# Substitutions in a nanobody designed against pyridoxamine 5'-phosphate oxidase

The target was pyridoxamine 5'-phosphate oxidase from an unclassified Frigoribacterium.

Target sequence: MTRDDCWRQLRRGHFGRLAMGRGPSIEIFPINYTADGQTIFLRTSVGTKTALVGASPWVGFEIDGVDDGWTWSVVVKGPLRRLVTSADLEVASELDLRSAAPGTKDQLMSIDAVSVTGRRFRSLL

Starting nanobody (VHH), numbered sequentially along the chain: QVKLEESGGGSVQTGGSLRLTCAASGRTFDIKTMGWFRQAPGKEREFVSGINLIFGGTGYADSVKGRFTISRDNAKNTVDLQMNSLKPEDTAIYYCAAKEDVRRRYRAEYFDYWGQGTQVTVSS

A model of the two together, with the target as the first chain:
């Protein structure tokens, strides 16, 4: 898959898997997202907050699907950061990330897509 | 191909309520936002309300804030507009609309799919 093919799928989709390290283990979280520009935007529960106590950790983000008997997968890699500044919150508002429900304590985050790779193969079924 | 079908229109007196429903069918995976527009006789089509289907954020025109509530029913794949405290100036054809663009943009030009419209009439 070309880079354009990968971003076409990322911008169409709205659900994926976030992978991040926790000491010797890896955690995988199903998560809703939106893609804009070359950035993946996420809203997540308090549990992901502990992964950002230090520097912006590198994470993996994956989406996949099937089109006309072809299976495809896209993997994004890059730093995950919390959206906290006034400028960040303006972007979040423009993308409808904010305040889905009253009293929500979810965190807004983004991934800079430093690495984007896609694979496509024929489904045998 | 996305198909939008409105229902629930009709006539009520000032102060009354109506509930509009929009059912989406076809290739709905790419739809990020659904909403309602209205067009009164001799006027341009205007935004009424919208809901983000990914994160649930809502928006309202100032003229309907506090009176109208947009919601979705995941079980039925529908979006509803509860219209309370109706006024004669709410009289219009109400259109369901949907867009694939992720940005919070409620101008009609950003919406990709449109329903046929349902008449709402509010008498004095």

All structures and binding effects described here were computed, and none was measured.

1. With the starting design as the baseline, p.Lys32Asp + p.Arg103Asn sharply lowered predicted affinity. Lys32, in the binder's CDR1, had hydrogen-bonded to the backbone of target Arg12, and Arg103, in CDR3, had formed a salt bridge with target Asp36. Aspartate cannot normally donate a hydrogen bond to a backbone carbonyl, and asparagine has no charge to pair with a carboxylate, so either substitution could have done the damage. The variant could not be placed reliably on the target, and the starting design remained the current lead.

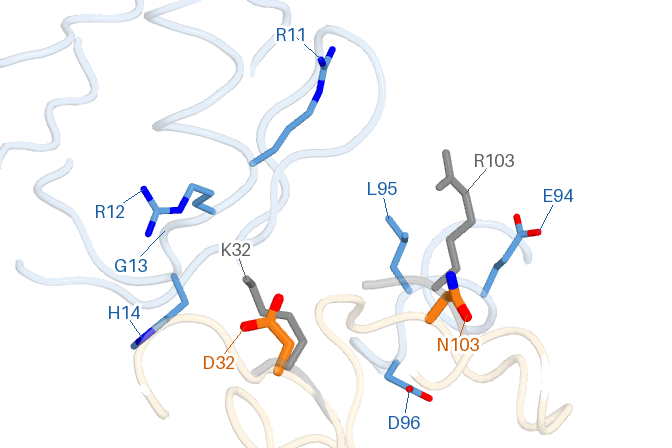
Binder p.Lys32Asp + p.Arg103Asn laid onto the earlier pose, with old side chains in gray, new ones in orange, and target residues, including Arg12, His14 and Glu94, in blue. Dashes in these pictures mark polar contacts in a single prediction; some don't hold up in repeat predictions, and the text doesn't count them.

2. Carrying p.Asp30Tyr, the binder improved on the current lead in predicted binding. Asp30 in CDR1 had lain against target Arg12 and formed a salt bridge with it, whereas tyrosine kept only the packing. An aromatic ring offers a broad face to an arginine, which may have been worth more than the charge pair. Elsewhere, binder Phe29 gained a backbone hydrogen bond to target His14, binder Lys32 settled against that histidine, and binder Asn52 gained a hydrogen bond to target Asp96, although some packing against target Gly13 and Glu94 was lost. Tyr30 was carried forward.

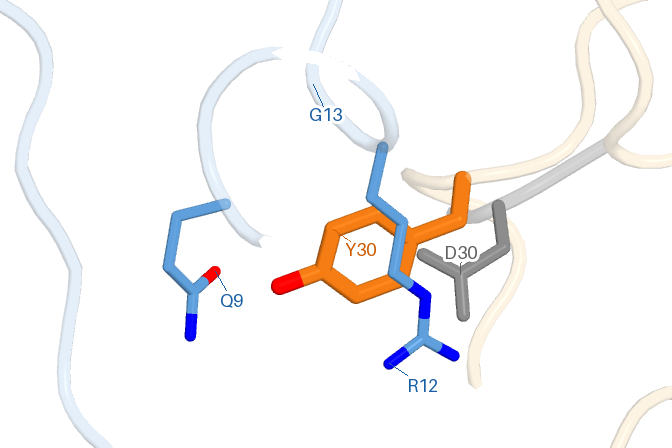
Binder p.Asp30Tyr with target Gln9, Arg12 and Gly13.

3. The p.Tyr30Gln variant was predicted to bind worse than the current lead. Glutamine still rested on target Arg12, but binder Lys32 came away from target His14 and binder Asn52 lost its hydrogen bond to target Asp96. Contacts gained with target Arg11, Gly13 and Glu94 evidently did not compensate. Reaching Arg12 therefore seemed insufficient, and the ring may also have helped to seat the neighboring residues. Tyr30 stayed.

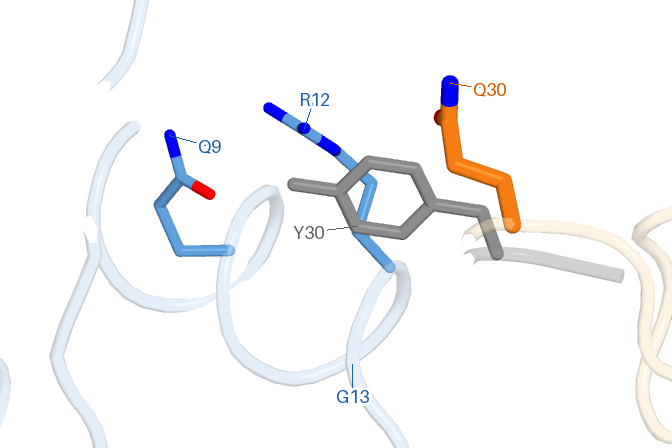
Binder p.Tyr30Gln with target Gln9, Arg12 and Gly13.

4. Benchmarked against the current lead, p.Phe55Trp ranked higher for predicted binding. Phe55 in the binder's CDR2 had sat among target Asn32, Tyr33, Arg43 and Leu97. Tryptophan kept those neighbors, extended to Thr34, Leu42 and Asp96, and hydrogen-bonded to Thr34, while its backbone bonded to target Arg43 and Ser99. Binder Arg104 also regained its packing against target Glu94. The indole probably suited this site because it is larger than a phenyl ring and carries a hydrogen-bond donor. Trp55 joined the current lead.

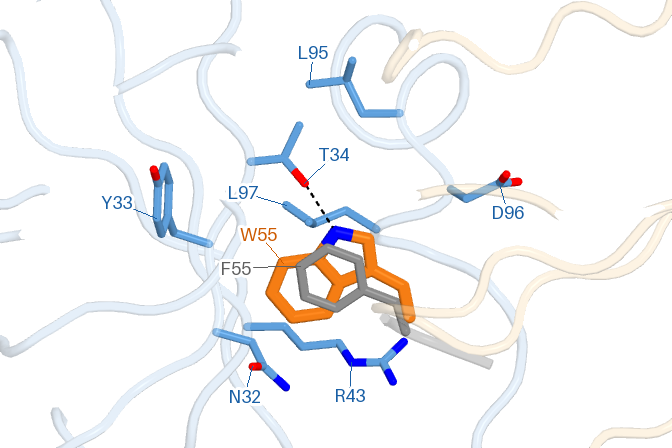
Binder p.Phe55Trp among target residues including Asn32, Tyr33, Thr34, Arg43 and Leu97.

5. Relative to the current lead, p.Arg27Tyr kept predicted affinity near baseline. Arg27 in the binder's CDR1 had formed a salt bridge with target Asp67 but also lay near the positive charge of target Arg12. Tyrosine made no lasting contact, while binder Tyr30 picked up packing against target Gly13. Removing an attraction and a repulsion together may have left little net change. The substitution was not kept.

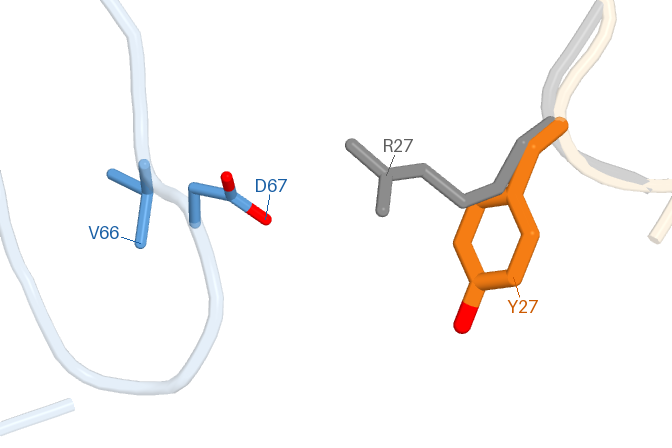
Binder p.Arg27Tyr with target Val66 and Asp67.

6. With p.Arg107Lys, the binder was essentially unchanged from the current lead in modelled binding. Neither side chain engaged the target consistently from this CDR3 position, and the exchange conserved the charge. The hydrogen bond from the backbone of binder Trp55 to target Ser99 disappeared without evident cost, suggesting that it mattered little. Arg107 was retained.

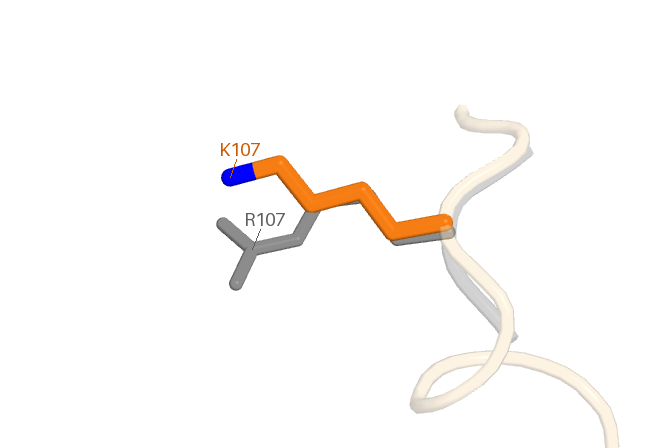
Binder p.Arg107Lys, with no target residue near enough to be drawn.

7. The p.Trp55Ser + p.Gly56Asn variant was expected to bind far worse than the current lead. In the binder's CDR2, Trp55 had packed extensively against the target, while Gly56 had only grazed target Ser99. Serine could cover little of the surface that the indole had occupied, and asparagine might have crowded or constrained the loop. No dependable binding mode emerged, and the two effects could not be separated. Both substitutions were dropped.

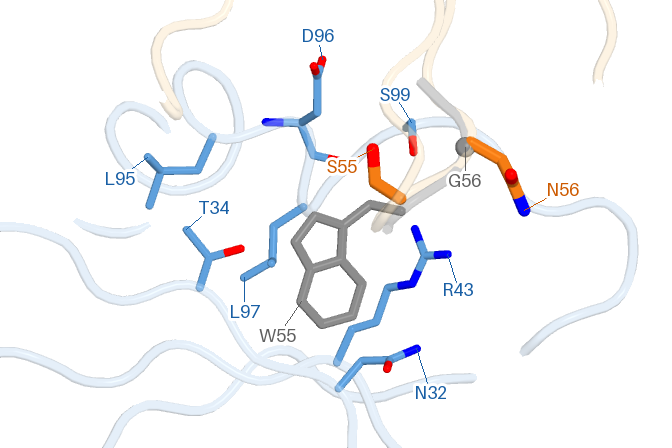
Binder p.Trp55Ser + p.Gly56Asn laid onto the earlier pose, near target Asn32, Thr34, Arg43, Leu97 and Ser99.

8. On its own, p.Trp55Asn ranked far below the current lead for predicted binding. Again the nanobody had no well-defined position on the target, this time through a change at binder position 55 alone. Asparagine can donate a hydrogen bond, as the indole does, but it lacks the broad surface that had touched target Tyr33, Arg43 and Leu97. That pointed to aromatic bulk as the main requirement, and Trp55 stayed.

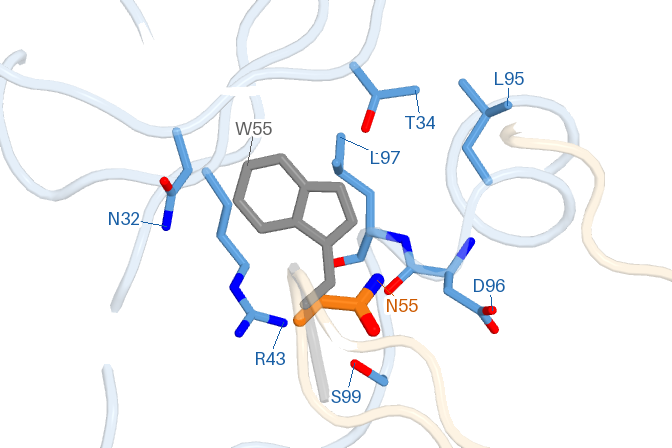
Binder p.Trp55Asn laid onto the earlier pose, near target Asn32, Thr34, Arg43, Asp96 and Leu97.

9. Taking the current lead as the baseline, p.Tyr30Glu + p.Trp55Phe greatly lowered computed affinity. Binder Glu30 lay against target Arg12 and formed a salt bridge, much as the original aspartate had. Binder Phe55 occupied the tryptophan's site but lost the contacts with target Thr34, Leu42 and Ser99. The pair effectively undid both earlier gains, and the salt bridge did not rescue it, though this variant could not show how the loss was shared. Neither substitution was kept.

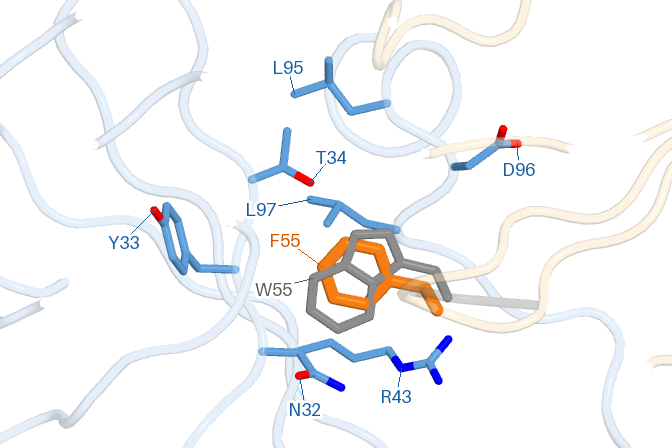
Binder p.Trp55Phe with target residues including Asn32, Tyr33, Thr34 and Arg43.

10. Carrying p.Arg27Gln, the binder roughly matched the current lead in predicted binding. Like tyrosine before it, glutamine found no stable partner, giving up the salt bridge to target Asp67 while relieving the repulsion from target Arg12. Some contacts of binder Trp55 and Arg104 also lapsed without apparent penalty. Position 27 looked tolerant, and Arg27 remained.

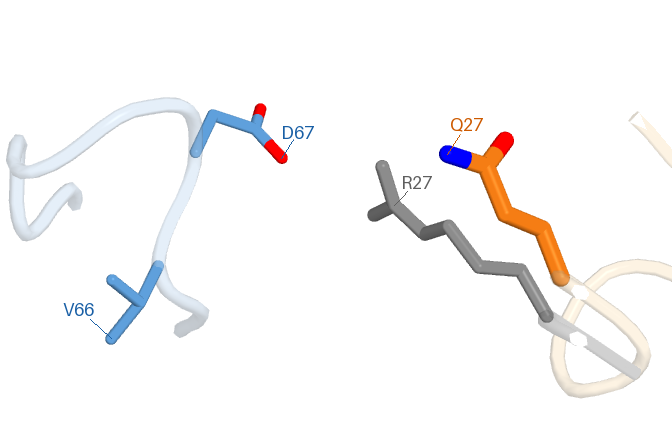
Binder p.Arg27Gln with target Val66 and Asp67.

11. The p.Ile54Gly + p.Trp55Thr variant was predicted to bind much worse than the current lead. Binder Ile54 had rested against target His14 and Asn32, so the pair stripped two adjacent hydrophobic side chains from CDR2, and the modelled complex became unreliable. Losing the tryptophan might have been enough, judging by variant 8, which left the isoleucine's own contribution unresolved. The current lead was unchanged.

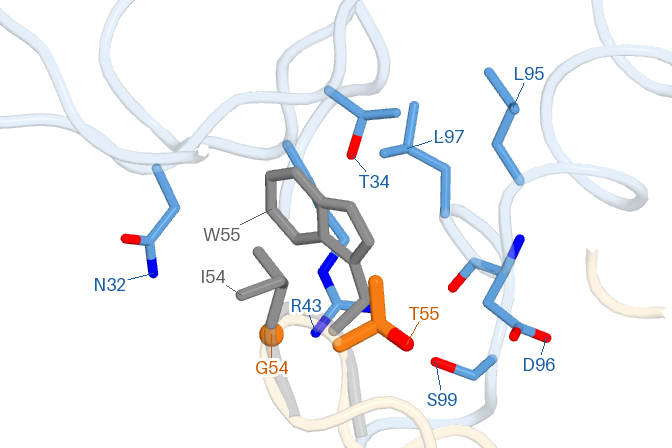
Binder p.Ile54Gly + p.Trp55Thr laid onto the earlier pose, near target Asn32, Thr34, Arg43 and Leu97.

12. Compared with the current lead, p.Asn52Arg ranked lower for modelled binding. Asn52 in the binder's CDR2 had packed against target Asp96 and hydrogen-bonded to it. Arginine formed a salt bridge with that aspartate and reached the target backbone at Ser93 and Glu94. However, binder Trp55 lost its hydrogen bonds to target Thr34, Arg43 and Ser99, and its backbone bonded to Asp96 instead. The longer side chain seemed to win its own contacts at the expense of the tryptophan's fit. Asn52 was retained.

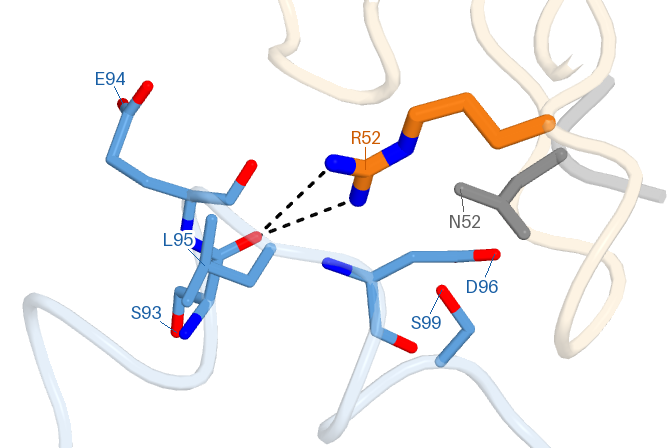
Binder p.Asn52Arg with target Ser93, Glu94, Leu95, Asp96 and Ser99.

13. Against the current lead, p.Gly57Arg + p.Val102Ser raised predicted affinity. Gly57 in the binder's CDR2 had offered only a backbone hydrogen bond to target Ser99. Arginine instead lay against target Asp96 and hydrogen-bonded to both the side chain and the backbone of target Ser93. In CDR3, binder Val102 had packed against target Thr34, whereas serine only brushed it and target Arg11, Glu94 and Leu95. Binder Trp55 lost its packing against Thr34 and its bond to Ser99, but kept the Thr34 hydrogen bond. A long, positively charged donor plausibly suited the acidic stretch around Asp96, although neither substitution was tested alone. Both were carried forward.

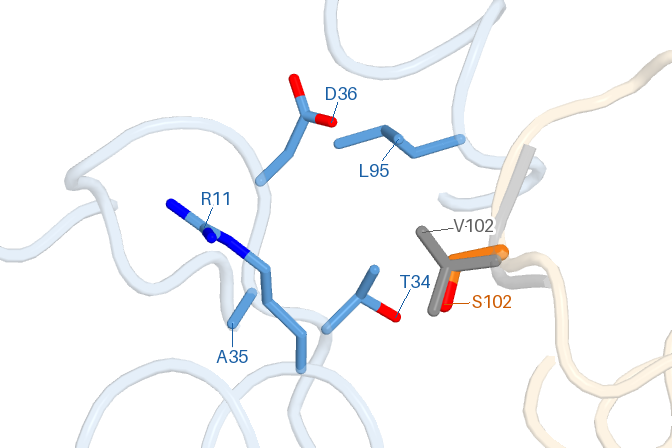
Binder p.Val102Ser with target Arg11, Thr34, Ala35, Asp36 and Leu95.

14. With p.Phe29Gly, the binder was about level with the current lead in computed binding. Phe29 in CDR1 had packed against target His14 and hydrogen-bonded to it through its own backbone, while glycine made only glancing contact. Nothing new appeared in compensation, so the contacts did not explain why removing a whole ring cost so little. Phe29 stayed.

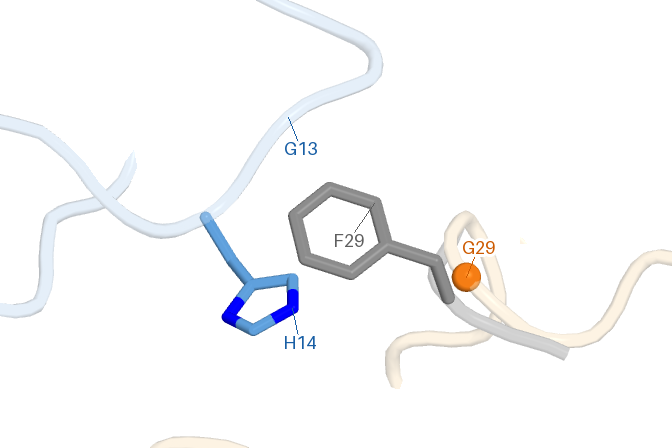
Binder p.Phe29Gly with target Gly13 and His14.

15. The p.Trp55Phe variant was expected to bind worse than the current lead. At binder position 55, phenylalanine preserved the packing against target Asn32, Tyr33, Arg43, Asp96 and Leu97, along with the backbone hydrogen bond to Arg43. It also touched target Thr34 but could not hydrogen-bond to it. The missing bond, perhaps together with the smaller ring, was the likely cause. The loss was milder than with asparagine in variant 8, consistent with an aromatic ring doing much of the work. Trp55 was kept.

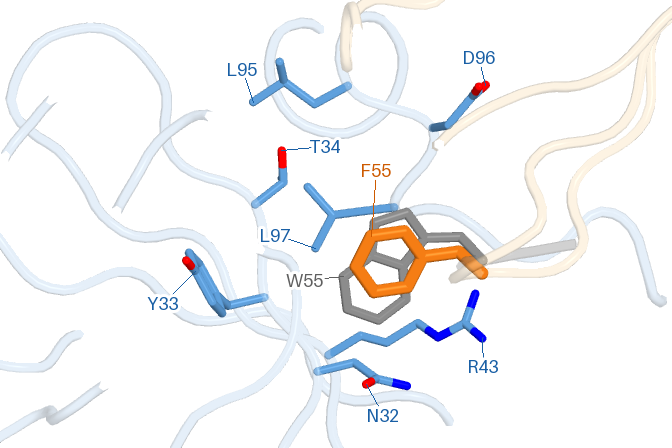
Binder p.Trp55Phe among target residues including Tyr33, Thr34, Arg43, Asp96 and Leu97.

16. Benchmarked against the current lead, p.Glu100Lys ranked about equally for predicted binding. Glu100 in the binder's CDR3 had formed a salt bridge with target Arg12, and lysine made no persistent contact. Binder Lys32 meanwhile gained a hydrogen bond to the backbone of target Arg11. Either the salt bridge was worth little or the new bond offset its loss. The substitution was not adopted.

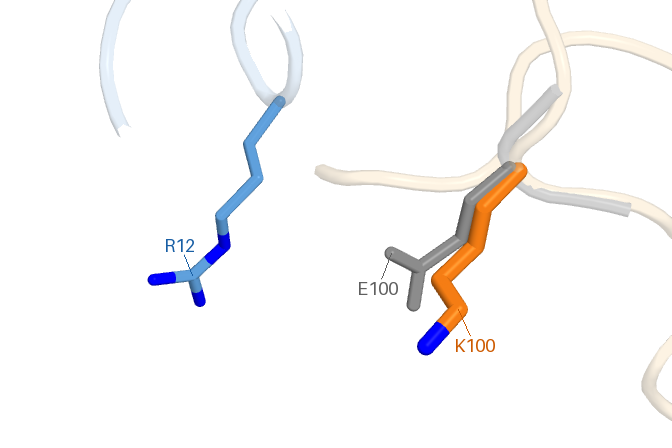
Binder p.Glu100Lys with target Arg12.

17. With the current lead as the baseline, p.Asn52Tyr severely lowered predicted affinity. It replaced the binder's compact amide, which had hydrogen-bonded to target Asp96, with a large, rigid ring, and no trustworthy arrangement of the complex resulted. Since arginine had also fared poorly here, the simplest inference was that this position had little room for a larger side chain. Asn52 stayed.

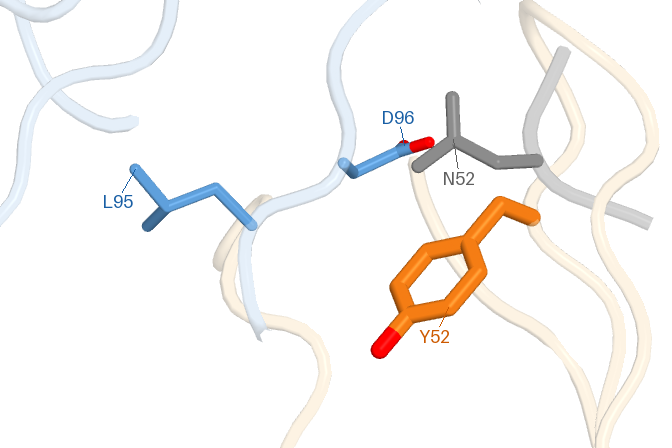
Binder p.Asn52Tyr with target Leu95 and Asp96.

The best design overall was variant 13, carrying p.Asp30Tyr + p.Phe55Trp + p.Gly57Arg + p.Val102Ser. It ranked far above the starting nanobody for predicted binding, and its interface was modelled with confidence.

Final sequence: QVKLEESGGGSVQTGGSLRLTCAASGRTFYIKTMGWFRQAPGKEREFVSGINLIWGRTGYADSVKGRFTISRDNAKNTVDLQMNSLKPEDTAIYYCAAKEDSRRRYRAEYFDYWGQGTQVTVSS

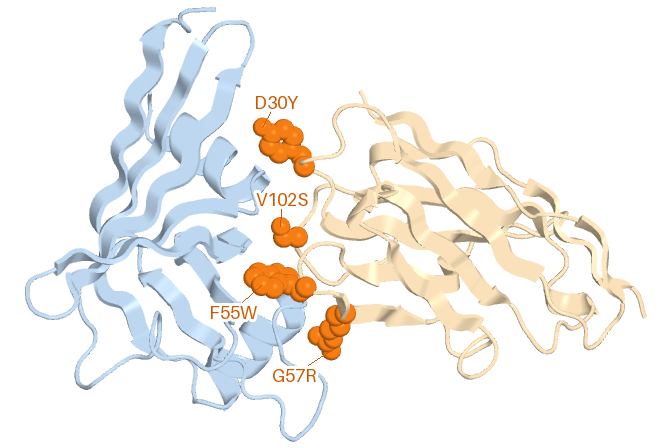
The whole final complex, with the target in pale blue, the binder in pale orange and the side chains that differ from the start as orange spheres.

Against this target, the predictions favored a binder anchored through CDR2. Position 55 called for a large aromatic side chain, preferably tryptophan, which lay among target Asn32, Tyr33, Arg43 and Leu97 and hydrogen-bonded to Thr34. Position 52 did best with a compact asparagine facing target Asp96. Binder Arg57, reaching target Ser93 and Asp96, was favored as a pair with binder Ser102. In CDR1, tyrosine at position 30 was a better partner for target Arg12 than aspartate or glutamine. Binder Lys32, Ile54, Arg103 and Arg104 completed the interface, the two arginines pairing with target Asp36 and Asp96 respectively, and they seemed worth preserving although none was changed alone.

Binder positions 27, 29, 100 and 107 tolerated the substitutions tried but yielded no gain. The predictions argued against small polar residues at 55, bulky ones at 52, and removing the positive charges at 32 and 103 together. They also favored keeping the aromatic residues at 30 and 55 well seated over gaining a salt bridge at their expense.